# Side-chain replacements in a minibinder against a VOC family protein

A lone histidine marked the binding site on the target, a VOC family protein. It sat among strands bearing both acidic and hydrophobic side chains, and a helical 71-residue minibinder faced this surface, chiefly through its second helix.

Target sequence: MGKEGKVRIGSIVIDVKDFARMMTFWQGVLGYAPARPPTPGDPFVILKDPSGKGPNVSLDGMEPYRNRLHLDLYTDDPDGEVKRLLRLGATVFREREEGEDFVVLADPDGNLFCVVDTRG

Starting binder: DEDDEGLPPEERRERERRRREEFLARVAYLKKLKEEPGGDLSKDEFKERVRNLRYKFPDKEFLEVVREETQ

Folding the sequences together gives this model.
């Protein structure tokens, strides 16, 4: 039971203005560490739970796209989960393109999130 | 989209120029990471970075650039 109809939070992506300050802040809050040594000028970082159990918390130093924070919901049954989420009141904001691993949905209030295909 | 339509024309053009410059810079960075010896960037990290780039830059013209430059 539960192999269908489930998503999990794989990543939480937060748009930040002061990248260096926000890296320090979120590492301190979560006890997370960057997935790789930070490179000067890189405007994106993935902070990972050192236990391996929690979702990524990623920081993006770019201007927000609609909402300042979005969820990447991981699933091995993206078609089934999208159908379920539409029945719950989500809408398709942007269809999955060939070669991509995700579709962008909106919740009923218009907050965007991604459903990510983890197969492969 | 709606955020861009709320701006005066000259501000909209400048914002679009800045977004295009940011896109190209991020693509260049991903390409550099992919070319590093040892391949420290995990497959999952690469996928998340590409996904976030496509999330922020929905125009189909950018899709081709991402495909070509990150292959």
């Amino acid at each position: 039971m539960g192999k269908e109809g489930k998503v999990r939070i794989g990543s939480i992506v937060i748009d930040v203005k002061d990248f260096a300050r926000m890296m320090t802040f979120w590492q301190g809050v979560l006890g997370y560490a960057p997935a790789r040594p930070p490179t000067p000028g890189d405007p994106f970082v993935i902070l990972k739970d050192p236990s391996g159990k929690g979702p990524n918390v990623s920081l993006d130093g770019m201007e927000p796209y609609r909402n300042r924070l979005h969820l990447d919901l991981y699933t091995d049954d993206p078609d089934g989960e999208v159908k379920r989420l539409l029945r719950l009141g989500a809408t398709v904001f942007r269809e999955r393109e060939e070669g991509e691993d995700f579709v962008v949905l909106a919740d009923p209030d218009g907050n965007l999130f991604c459903v990510v295909d983890t197969r492969g | 989209d709606e955020d861009d339509e709320g701006l005066p024309p000259e501000e909209r053009r400048e914002r679009e120029r800045r977004r295009r410059e940011e896109f190209l810079a991020r693509v260049a960075y991903l390409k550099k990471l992919k070319e590093e010896p040892g391949g420290d960037l995990s497959k999952d990290e690469f996928k998340e970075r590409v996904r976030n780039l496509r999330y922020k830059f929905p125009d189909k013209e950018f899709l081709e650039v991402v495909r070509e430059e990150t292959q």

All structures were predicted, and every binding outcome was computed from them rather than measured. Each design modified the template, meaning the best design so far, and its replacements were carried forward only where stated. Replaced residues belong to the binder, and their contact partners to the target.

## L33->Q + R51->Q + Y55->V

In helix 2, R51 formed salt bridges with target D72 and D101, while Y55 lay against the histidine, H70, and its hydrophobic neighbours. L33 in helix 1 grazed target R36. In this binder, the three replacements reduced predicted binding. No reliable pose emerged; lost charge pairing and ring packing may both have contributed.

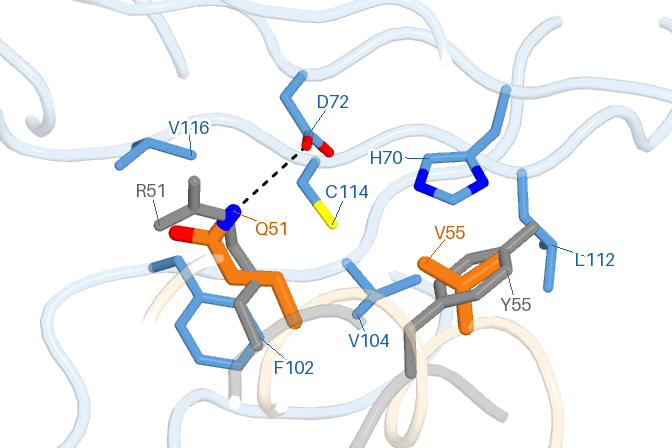
Y55->V and R51->Q near target H70, D72 and F102, with old side chains gray, new ones orange and target residues blue. These views use one predicted model apiece and draw its polar contacts as dashes; the text counts only contacts that most of the models share.

## R19->K + E22->M + K56->I

K56 in helix 2 paired with target D15 and D60; in helix 1, E22 rested on target M62 and R19 brushed Y65. With these replacements, the binder was predicted to bind far more loosely. Its pose was uncertain. Losing the lysine's salt bridges was a plausible cause, though not isolated here.

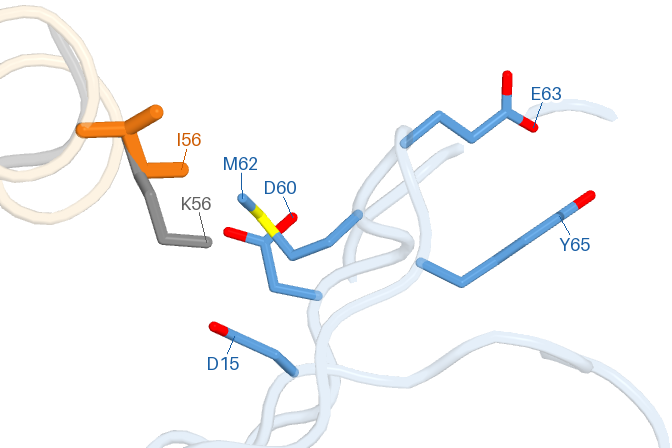
K56->I beside target D15, D60, M62 and Y65.

## L41->D

L41 in helix 2 scarcely reached target R36. The prediction marked the aspartate variant as probably a better binder, and it became the template. D41 held no steady contact, although binder R26 gained a hydrogen bond to the target's G61 backbone and some packing on M62 disappeared. These contacts did not clearly explain the gain.

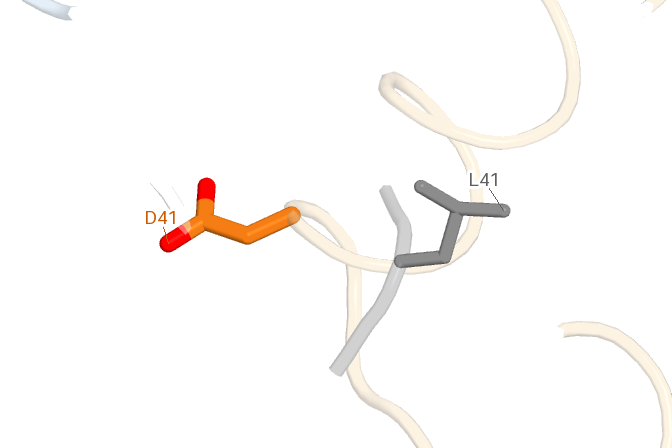
L41->D, with the old binder laid onto the new pose and no target residue close enough to draw.

## Y29->K

Y29 in helix 1 lay along the target loop from T39 to P43, hydrogen-bonding to the P40 backbone. Lysine here reduced predicted binding. It bonded to target T39 and paired with D42, but also approached the positive R36. Repulsion and lost ring packing probably outweighed the new salt bridge.

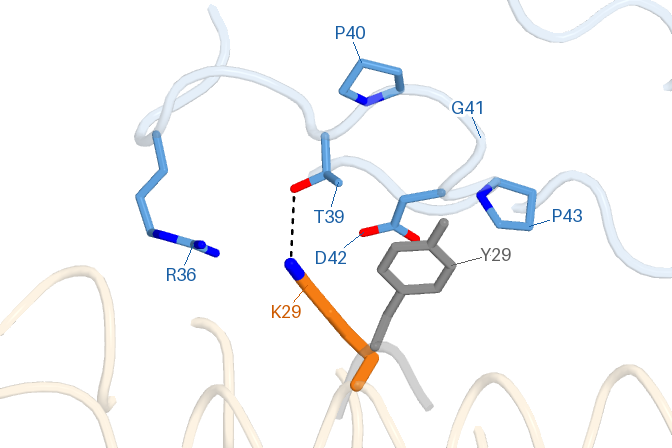
Y29->K beside target R36, T39, D42 and P43.

## Y55->F

Y55 nestled among target Y65, H70, V104, L112 and C114. Once phenylalanine was substituted, the binder was expected to bind far more loosely. The ring kept all those partners, so its contacts did not explain the drop. The missing hydroxyl suggested that a polar tip mattered here.

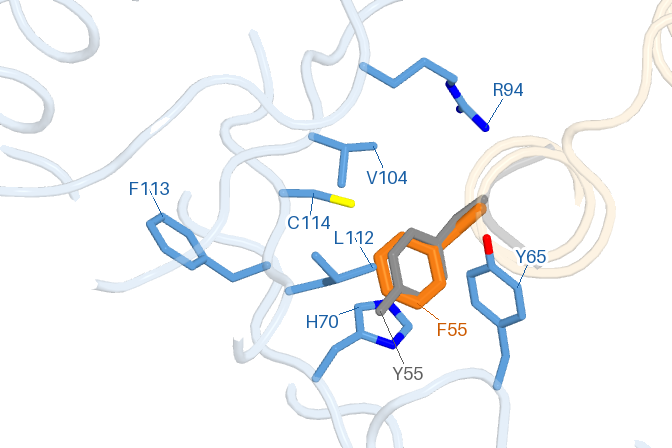
Y55->F among target Y65, H70, V104, L112 and C114.

## R51->M

R51 bridged target D72 and D101, hydrogen-bonded to Y74 and leaned on F102 and V116. Modelling rated the methionine variant a much worse binder. M51 retained the hydrophobic packing but none of the polar bonds, implying that this acidic patch needed arginine's charged head.

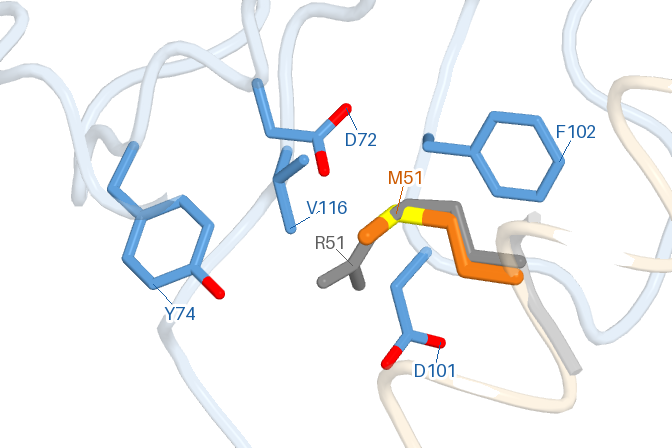
R51->M among target D72, Y74, D101, F102 and V116.

## E22->S + R49->K + L63->F

R49 in helix 2 paired with target D42 and held F44 through packing and a backbone hydrogen bond, close to the like-charged R36. E22 skimmed target M62 and E63, and L63 in helix 3 had no steady partner. Together, the replacements weakened predicted binding. K49 lay against target F44 and I46, and F63 against E97 and E100, perhaps too little to offset polar bonds lost here and elsewhere.

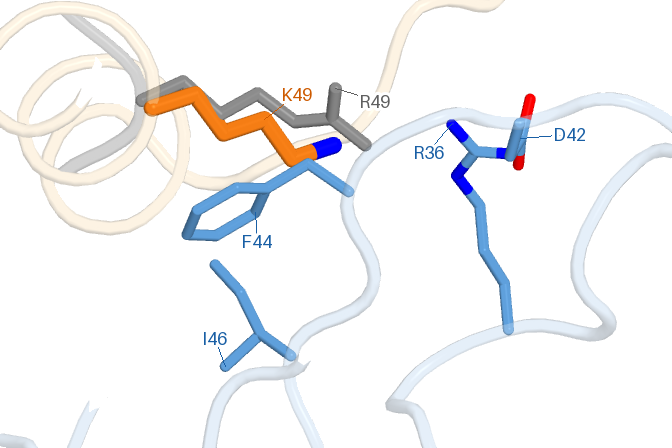
R49->K near target R36, D42, F44 and I46.

## E2->W + R49->I + Y55->R

E2, in the opening loop, paired with target R66. R49 engaged target D42 and F44 near R36, and Y55 occupied the pocket at H70. Once all three were replaced, the binder was predicted to bind more tightly, and this design became the template.

W2 had no steady contact, and I49 rested on target F44. R55 hydrogen-bonded to target H70, packed against H70 and F102, and made a backbone hydrogen bond with Y65. Binder Y29 also gained contact with target F44. A polar partner for the histidine and less repulsion near R36 may have helped, but no single replacement could be credited.

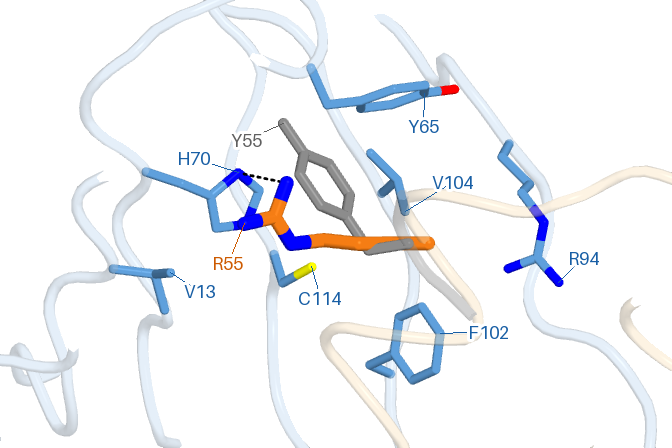
Y55->R among target Y65, H70, F102 and V104.

## K56->L

K56 bridged target D15 and D60 while lying against M62 and Y65. The computed verdict on leucine was a much worse binder. No dependable pose was found. As with the earlier isoleucine, a hydrophobic side chain presumably left the aspartates without their countercharge.

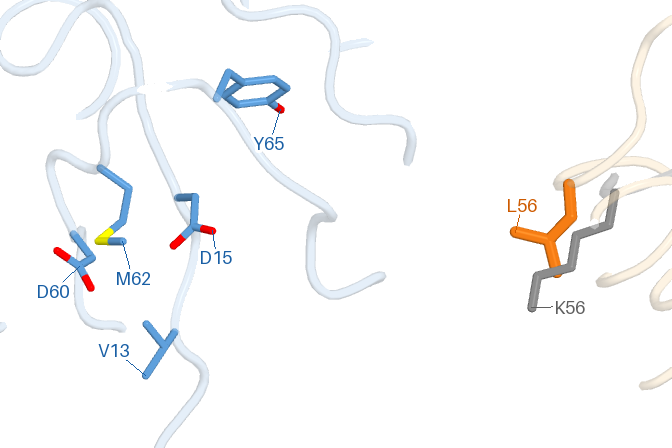
K56->L beside target D15, D60, M62 and Y65.

## E22->K + Y29->M + R55->H

E22 touched target M62, Y29 covered D42, P43 and F44, and R55 bonded to H70. In this binder, the combination sharply reduced predicted binding. The pose was unresolved, though removing the ring at 29 and shortening residue 55 might have loosened two separate anchors.

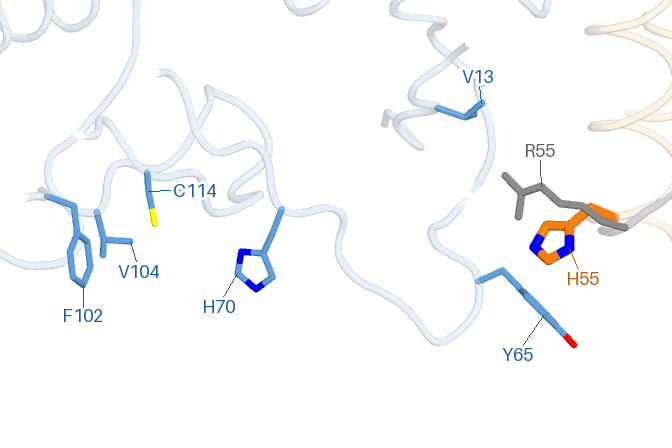
R55->H near target Y65, H70 and F102.

## D41->E

D41 had no steady target partner. With glutamate in its place, the binder was predicted to bind more loosely. The longer side chain reached target A35 with the same charge, an added contact that did not explain the loss.

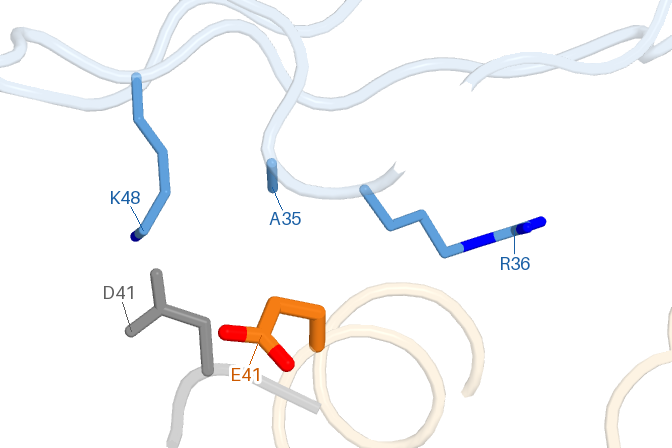
D41->E near target A35, R36 and K48.

## R55->M

R55 hydrogen-bonded with target H70 and Y65 and leaned on F102. The prediction marked methionine as probably giving a worse binder. M55 packed against target H70, V104, L112 and F113 without those bonds. As with phenylalanine, hydrophobic filling alone seemed insufficient.

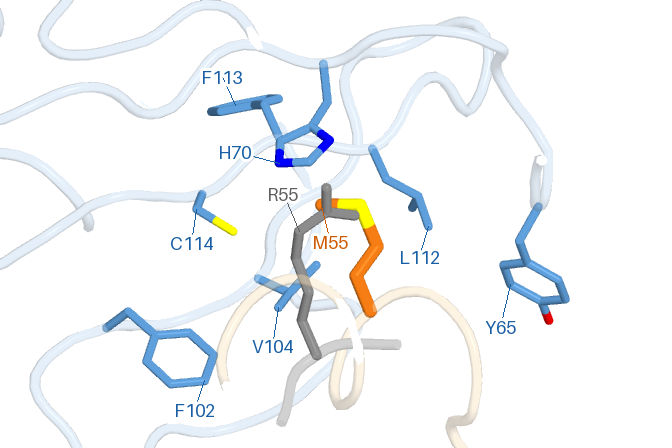
R55->M among target H70, V104, L112 and F113.

## R26->Y + I49->L + R51->E

R26 in helix 1 paired with target D60 and touched P43, G61 and M62. I49 rested on target F44, and R51 bridged D72 and D101. These replacements greatly reduced modelled binding. No pose could be trusted. Placing glutamate at an acidic patch was a likely cause, although the salt bridge from position 26 was also removed.

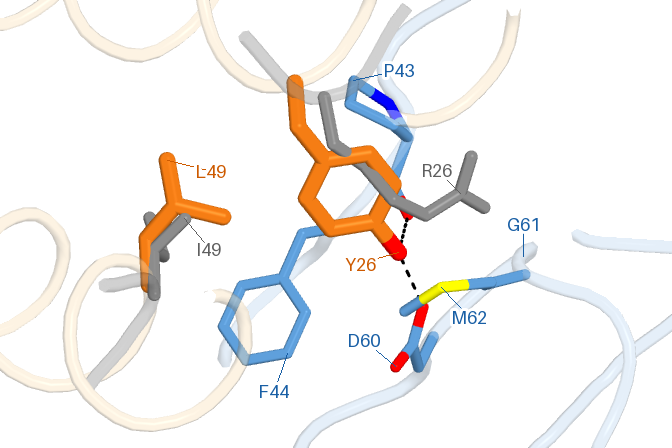
R26->Y and I49->L near target P43, F44, D60 and M62.

## E22->L + E45->Y + R51->K

E22 contacted target M62, E45 in helix 2 lay against R36 and I46, and R51 bonded to D72, Y74 and D101. Once altered, the binder was expected to bind far more loosely. L22 and Y45 broadened their packing, but K51 kept only target D72 among its polar partners. Lysine probably could not span the patch as arginine's forked head did, though its effect was not isolated.

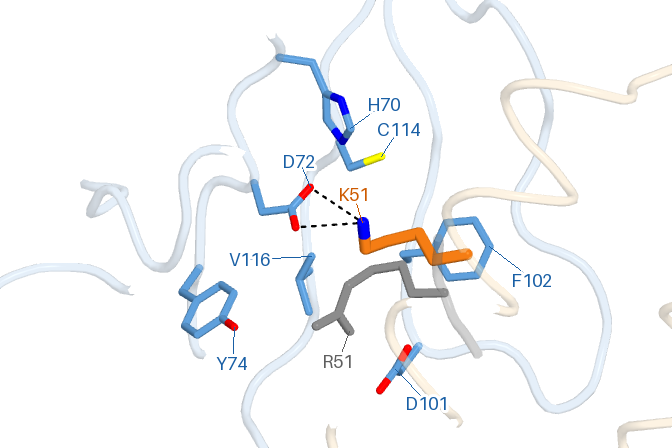
R51->K among target D72, Y74, D101 and F102.

## E22->Q + E36->D + F57->Q

E22 and the loop residue F57 both rested on target M62, while E36, in another loop, paired with R36. Modelling rated this variant a much worse binder. Q22 gained hydrogen bonds to the target backbone at G61 and E63, but D36 and Q57 hardly reached their partners. These peripheral contacts may have mattered jointly.

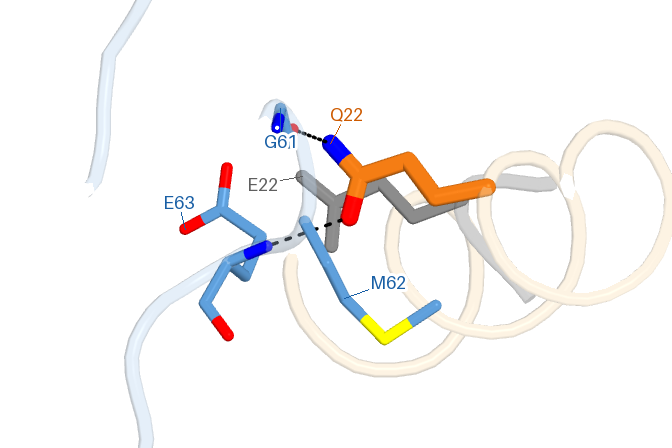
E22->Q beside target G61, M62 and E63.

## K32->R + D41->E + E48->H

K32 in helix 1 bonded to target T39 and D42, and D41 had no steady partner. E48 in helix 2 touched target I46 and hydrogen-bonded to N56 and S58, near the like-charged D72. In this binder, the replacements lowered predicted binding. R32 lost its hold, H48 merely packed against target F44 and I46, and E41 touched A35 and R36. Lost polar bonds may have contributed, but D41->E had already been unfavourable alone.

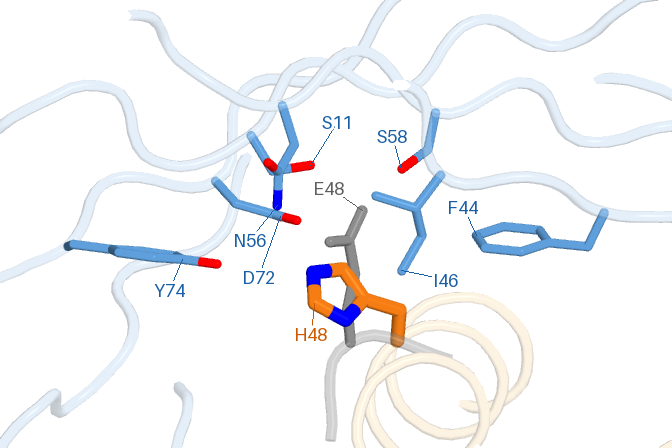
E48->H among target F44, I46, N56, S58 and D72.

## L33->R + R51->L + N52->M

L33 leaned on target R36, and R51 held D72 and D101. N52 in helix 2 touched target F44 and hydrogen-bonded to D60. With these replacements, the binder was predicted to bind much more loosely. No reliable pose remained, plausibly because hydrophobic residues displaced the aspartates' partners while a positive charge arrived near target R36.

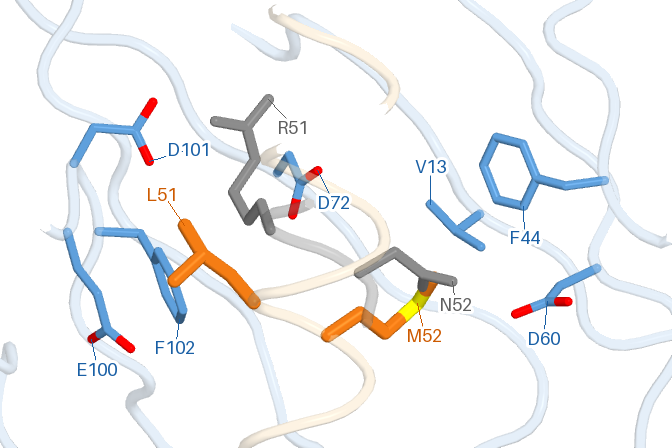
R51->L and N52->M near target F44, D60, D72 and D101, with the variant laid onto the earlier design's pose.

## E22->D + R55->D + L63->D

E22 touched target M62, R55 engaged Y65, H70 and F102, and L63 grazed R94. The computed verdict on three aspartates was a far worse binder. D22 bonded to the target's E63 backbone and D63 paired with R94. D55 still hydrogen-bonded to target H70 but lost Y65 and F102. Short reach and added negative charge probably suited this acidic site poorly.

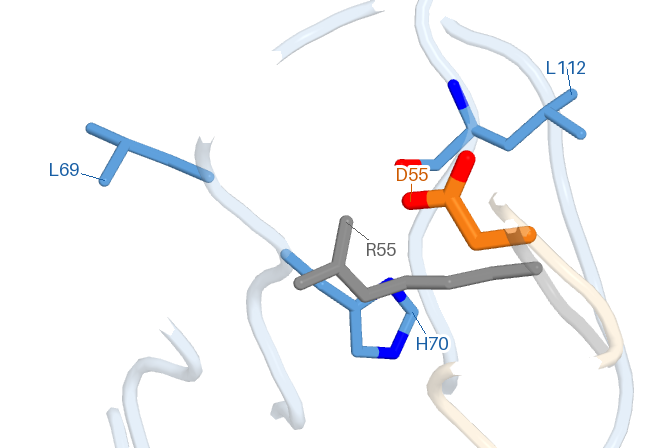
R55->D near target L69, H70 and L112, with the old binder laid onto the new pose.

## P8->D + Y29->F + R54->M

The loop residue P8 had no steady partner. Y29 covered target D42 to F44, bonding to the F44 backbone, and R54 in helix 2 paired with E100 beside F102 and R94. This combination reduced predicted binding. D8 made no steady contact, F29 lost target F44, and M54 packed against R94 and F102 without a salt bridge. Either polar loss could have contributed.

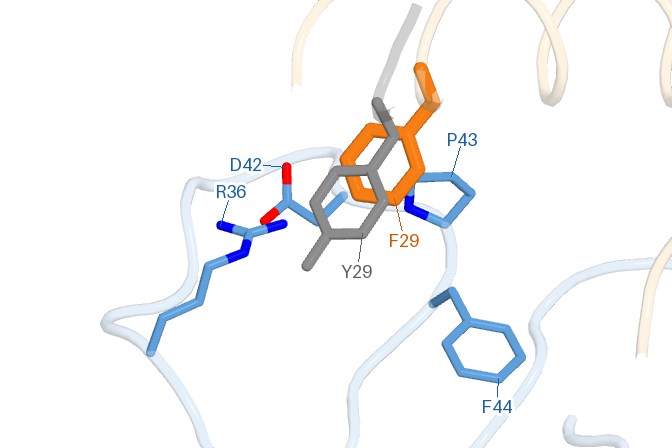
Y29->F beside target R36, D42, P43 and F44.

## The resulting design and the target's preferences

The best design carried E2->W + L41->D + R49->I + Y55->R. It was predicted to bind far better than the start, with a confidently modelled interface.

Final binder: DWDDEGLPPEERRERERRRREEFLARVAYLKKLKEEPGGDDSKDEFKEIVRNLRRKFPDKEFLEVVREETQ

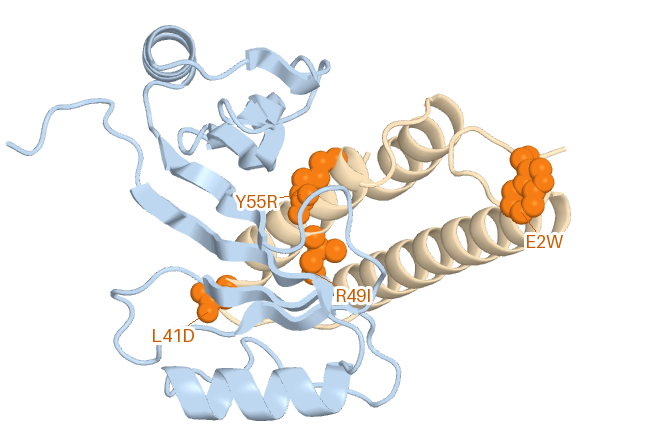
The final complex, with the target pale blue, the binder pale orange and side chains differing from the start as orange spheres.

The predictions favoured long, positive side chains along binder helix 2: arginine at 51 for target D72, Y74 and D101, and lysine at 56 for target D15 and D60. At 55, facing target H70, they favoured length with a polar tip. Tyrosine beat phenylalanine and arginine beat methionine, although arginine displaced tyrosine only alongside other replacements.

Around that core, single replacements supported tyrosine over lysine at binder position 29 and, for unclear reasons, aspartate at 41. Combined replacements gave weaker support for keeping the polar bonds of binder R26, K32, E36, E48, N52 and R54, and the packing of I49 on target F44 and F57 on target M62. The predictions disfavoured hydrophobic replacements at 51, 55 and 56, as well as designs with acids at 51 or 55. Extra packing elsewhere did not rescue designs that gave up these central polar contacts.